The target is an LpdD-like chaperone-like domain-containing protein from Bacillota, and the sequence used may be just one domain of it. Its binding site spans two helical stretches, with a neighbouring strand and the C-terminal tail alongside.

Target sequence: MNSIRERVGTGKYVVEGFAIWCGEALNITIGGGEKYHIGAVGIAIPSSLKGENKRSATTSVLCIQEHKEDEYARYAAKHLATALDCVVTVSIGIHIDDVSKEDIEVLSNNFKEIIDKFEKSLSSRTKSKSSLSYF

Starting binder: QLSLYFNSGNMNKEEVIKRAKAFAKDIKADKKTKSFIKLALTKIRTEIKKIPESVLADKDDFEFYLTEAFFFLGRVSQLAKQKNYDEAIRIIN

The starting 93-residue minibinder laid its helix 4 across the target's Y75 and nearby residues, while its helix 2 met the tail at Y134 and F135. All structures and rankings here came from computation, and none was measured. Each candidate carried a few binder swaps and was compared with the template, the best design up to that point.

## Candidate 1

E68R, F71V and F72N together ranked far lower than the template, with no reliable binding pose. The binder's E68 had hydrogen-bonded to the target's Y75 and S133, F71 had nestled among target residues Y72, Y75, S108, F111 and K112, and F72 had touched the target's F135. Reversing a charge and removing two rings probably cost too much of this patch.

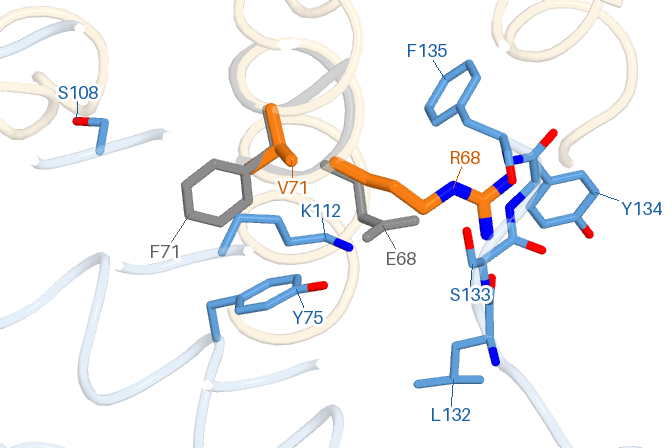
E68R and F71V are overlaid on the template's pose near target Y75, K112 and F135, with old side chains gray, new ones orange and target residues blue. In every panel, a dashed line is a polar contact in that particular model; the text follows the consensus of the predictions, so the two can differ.

## Candidate 2

With Q1E and Y65R, the candidate ranked far lower and could not be placed with confidence. Binder Q1 had no stable contact, but Y65 had rested on target L132 and Y134 and hydrogen-bonded to the L132 backbone. A charged arginine may have suited those hydrophobic neighbours poorly.

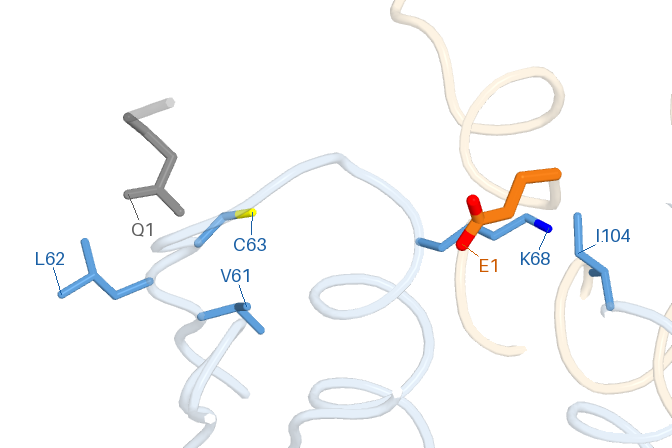
Q1E is overlaid on the template's pose near target L62, C63 and K68.

## Candidate 3

Y5W and A69P ranked far lower, leaving the pose uncertain. Binder Y5 had made no lasting contact, whereas A69 had lain against target F135. Proline lacks the backbone hydrogen that a helix needs, so it may have distorted helix 4.

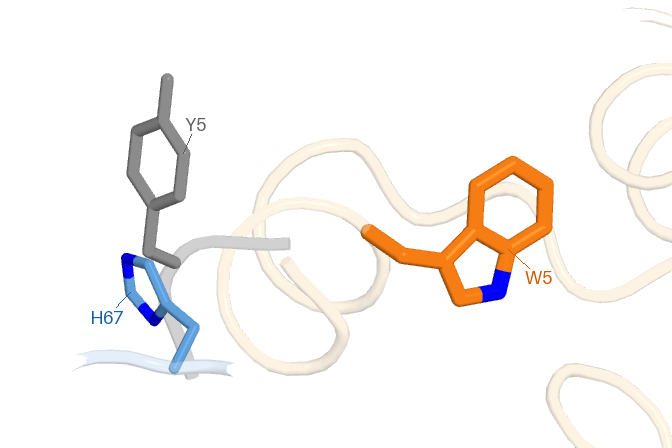
Y5W is overlaid on the template's pose beside target H67.

## Candidate 4

The swaps D61N, E63Y and Q78L ranked far lower and gave no dependable pose. Binder D61 and E63 had formed salt bridges with target K78 and R74, respectively, and binder Q78 had touched target N109. Two acids facing a basic patch went at once, but no single swap could be blamed.

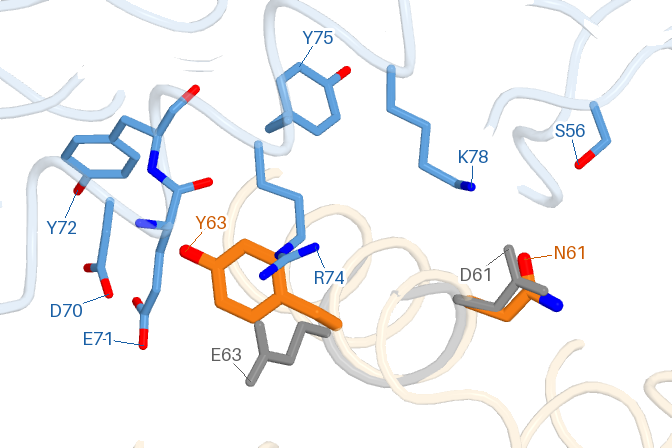
E63Y and D61N are overlaid on the template's pose near target E71, R74 and K78.

## Candidate 5

Pairing F6L with D26F also ranked far lower, without a trustworthy pose. Binder F6 had leaned on target E71, and D26 had formed a salt bridge with target K101. Losing the ring at one site or the charge at the other could have mattered.

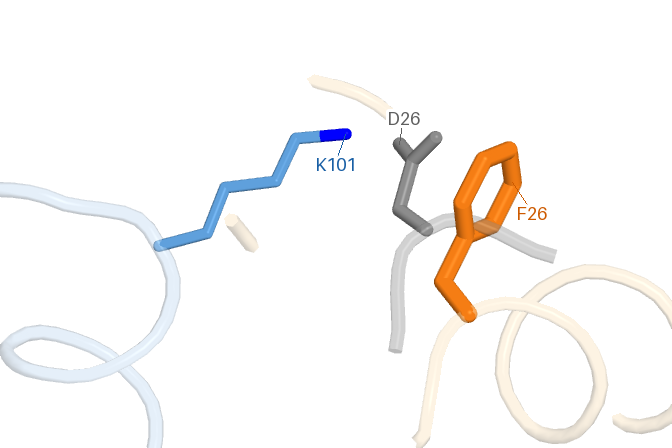
D26F is shown beside target K101.

## Candidate 6

S3H, D60N and K81I ranked far lower, and the binder's placement became unclear. Binder S3 had only grazed target H67. Binder D60, however, had hydrogen-bonded to target T59 and paired with R74 and K78, while binder K81 had paired with target E105. Neutral replacements cannot form salt bridges, which may have loosened both ends of helix 4.

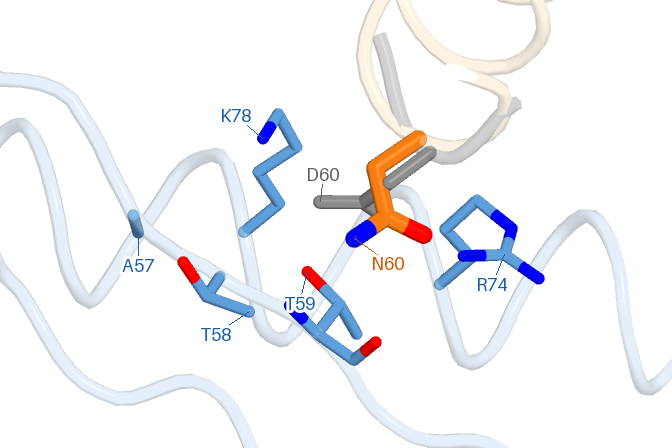
D60N is overlaid on the template's pose near target T59, R74 and K78.

## Candidate 7

The combination of Y5L, F6Y and D61E ranked far lower, with no convincing pose. Binder Y5 had no regular partner, F6Y only added a hydroxyl near target E71, and D61E kept the charge facing target K78. The old contacts did not explain so large a drop.

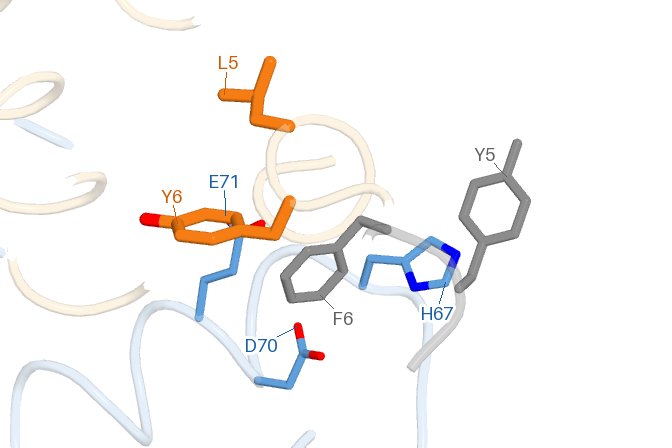
F6Y and Y5L are overlaid on the template's pose near target H67, D70 and E71.

## Candidate 8

E63Y with F71Y ranked far lower and yielded no reliable pose. The first swap removed the acid paired with target R74. The second added a hydroxyl in the pocket lined by target Y72, Y75 and F111, where a polar group may have lacked room or a partner.

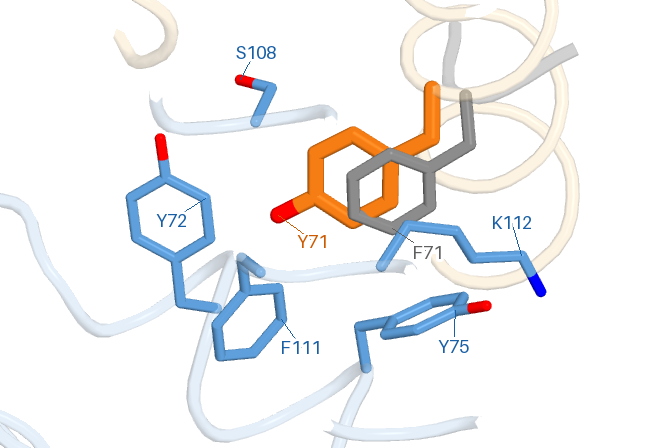
F71Y is shown among target Y72, Y75, S108, F111 and K112.

## Candidate 9

F6I and F64H ranked lower. Binder I6 lost the hold that F6 had on target E71, while H64 kept target Y75, K78 and H79 but no longer reached L132. The binder's D26 salt bridge also disappeared, as did some helix 2 contact with the target's tail. The cost could not be divided between the swaps.

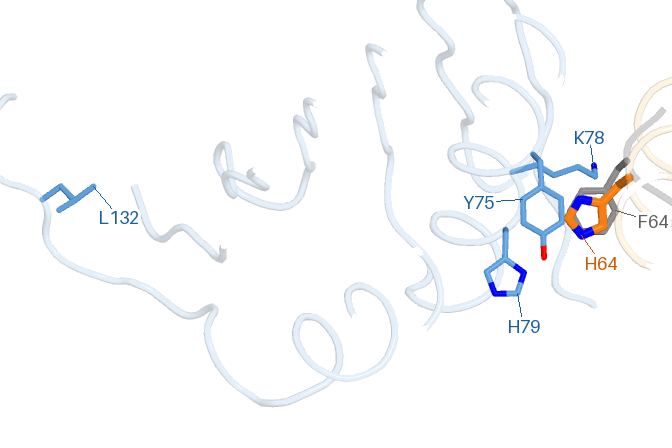
F64H is shown with target Y75, K78, H79 and L132.

## Candidate 10

Together, E47K, I51L and E63I ranked far lower, and the binder adopted a different pose. Binder K47 stayed on target Y134 and F135 and gained a hydrogen bond to the Y134 backbone, but L51 only brushed Y134, which I51 had pressed against. Binder position 63 traded its salt bridge with target R74 for contact with target I64. The new contacts evidently did not compensate.

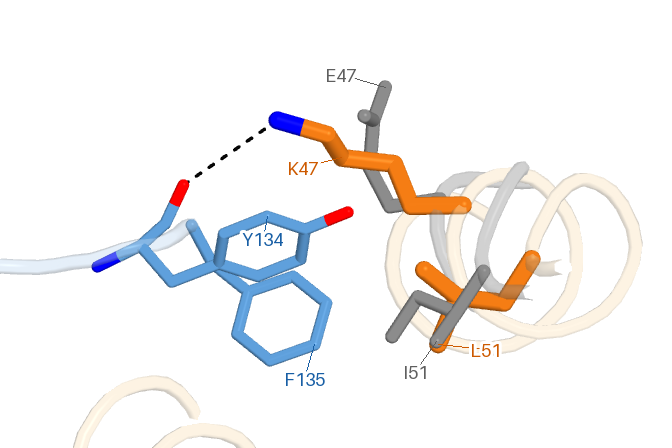
E47K and I51L are shown near target Y134 and F135, with the old binder overlaid on the new pose.

## Candidate 11

Y5N and F71M ranked about level with the template, so the starting design stayed. Binder position 5 still had no stable partner. Binder M71 kept target Y75, F111 and K112 but let go of Y72 and S108, and other contacts were both gained and lost. A long, flexible, nonpolar side chain could apparently stand in for the ring.

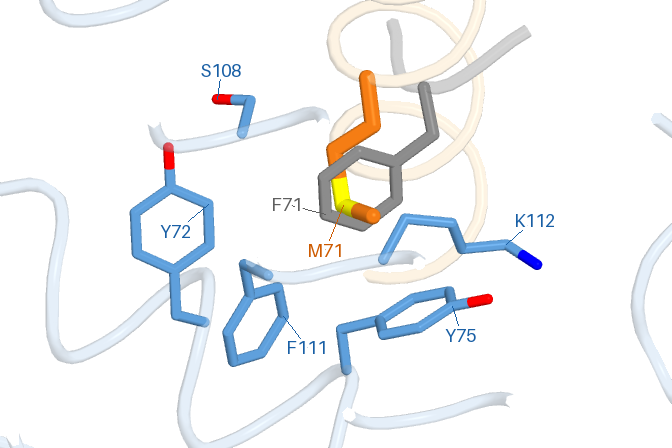
F71M is shown among target Y72, Y75, S108, F111 and K112.

## Candidate 12

K28P, E63Y and R75K ranked higher and became the template. Binder K28 had lacked a lasting contact, whereas P28 settled against target K101 and E102, perhaps also stiffening its loop. Binder Y63 gave up the salt bridge with target R74 and rested on E71, and position 75 still only skimmed target N109. Some contacts with the target's tail were lost. E63Y had appeared in candidates 4 and 8, so it was tolerable with different accompanying swaps.

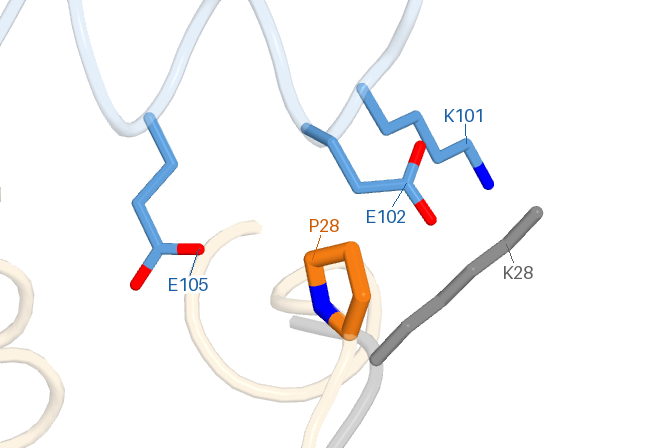
K28P is shown near target K101, E102 and E105.

## Candidate 13

Adding T33V, F64H and T67M ranked higher again, and all three were carried forward. Binder T67 had touched only target Y75, while the longer M67 also reached E71 and Y72, plausibly filling the space between them. Binder H64 kept the same partners as F64, and position 33 made no stable contact. Binder E68 gained a hydrogen bond to target Y75, although D60 lost target K78. F64H, also present in candidate 9, was thus acceptable in this setting.

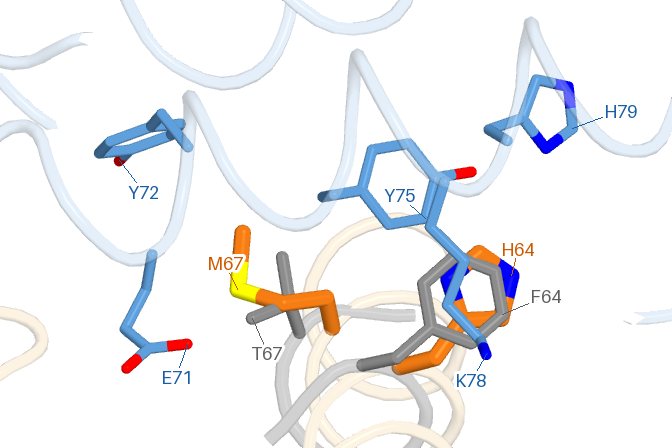
F64H and T67M are shown with target E71, Y72, Y75, K78 and H79.

## Candidate 14

V55E and G74I ranked higher, making this the new template. Binder V55 had no regular partner, but E55 formed a salt bridge with target K54. Binder I74 exchanged glycine's backbone hydrogen bond to target N109 for packing on E105 and N109. Nearby, binder K75 paired with target E113, Q78 hydrogen-bonded to target E105, and binder K59 no longer crowded the like-charged target R74. Either swap may have contributed.

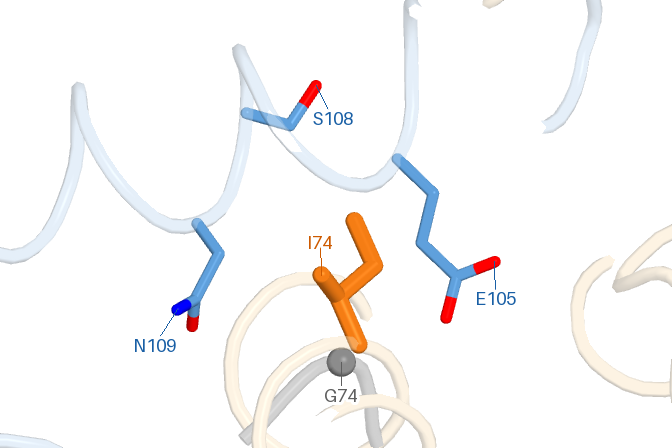
G74I is shown beside target E105, S108 and N109.

## Candidate 15

I44F, E68M and F72L ranked far lower, and no pose was predicted with confidence. All three binder positions had touched target F135, and E68 had hydrogen-bonded to its backbone and to target Y75. Methionine could not replace those bonds, and the two changes in size may have spoiled the fit around the tail.

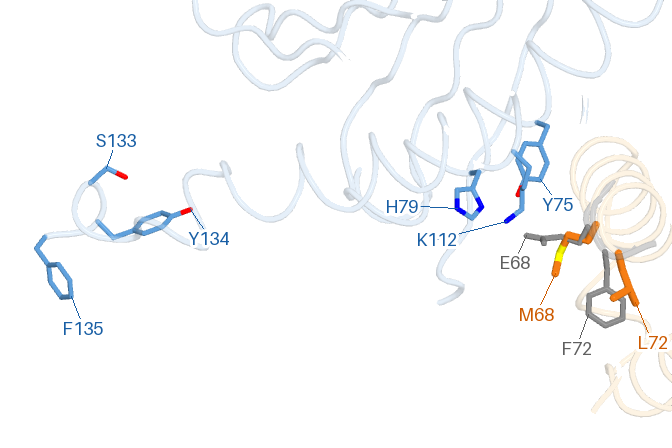
E68M and F72L are shown near target Y75, Y134 and F135.

## Candidate 16

With E55D, F71Q and Q78R, the candidate ranked far lower and had no dependable pose. Binder E55D shortened the acid reaching target K54, and F71Q put a polar amide into the aromatic pocket. Binder Q78R introduced a larger, charged group where glutamine had fitted against target E105, V106 and N109. The pocket change was a plausible cause, though it was not isolated.

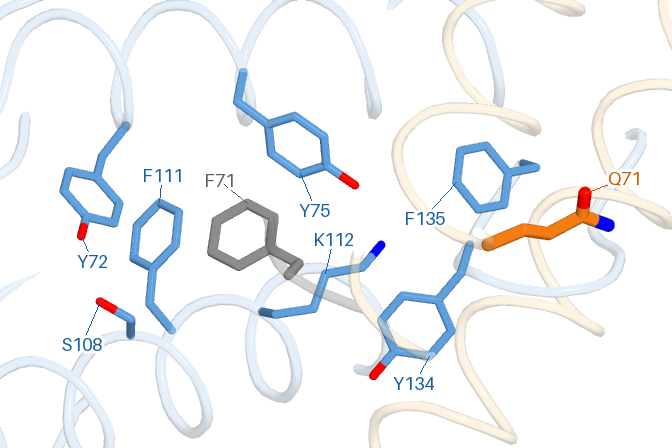
F71Q is overlaid on the template's pose among target Y72, Y75, F111 and Y134.

## What the predictions favor

Candidate 14 was the best overall, ranking far higher than the start with a confidently predicted interface. It carried K28P, T33V, V55E, E63Y, F64H, T67M, G74I and R75K.

Final binder: QLSLYFNSGNMNKEEVIKRAKAFAKDIPADKKVKSFIKLALTKIRTEIKKIPESELADKDDFYHYLMEAFFFLIKVSQLAKQKNYDEAIRIIN

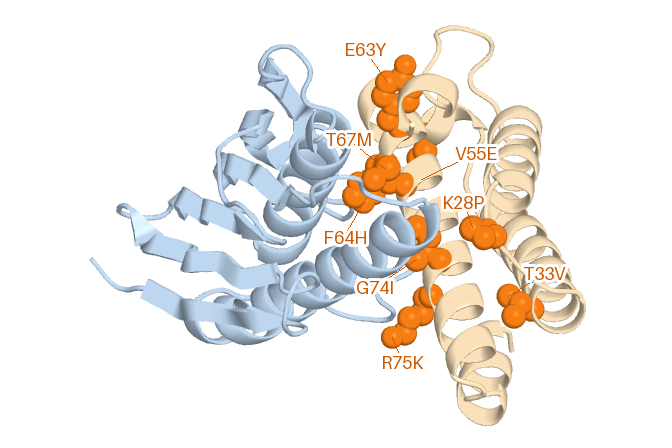
The final complex is shown with the target pale blue, the binder pale orange and side chains that differ from the start as orange spheres.

Because swaps always came in groups, preferences at single positions remained inferences. The predictions favored a nonpolar centre on binder helix 4: phenylalanine or methionine at 71 for the pocket by target Y75 and F111, methionine at 67 beside it, and a ring at 64. Binder I44, E68 and F72 held the target's tail, with E68 supplying hydrogen bonds.

Around that centre, they favored complementary charges: binder acids at 55, 60 and 61 facing target K54, R74 and K78, and binder lysines at 75 and 81 facing target E113 and E105. Binder P28, I74 and Q78 covered the target helix from K101 to N109, and Y63 finally lay against target R74.

The changes to avoid, each seen only in lower-ranking candidates, were small or polar residues at binder 71, proline within helix 4, and replacement of binder F6, D60, D61, E68, F72 or Q78.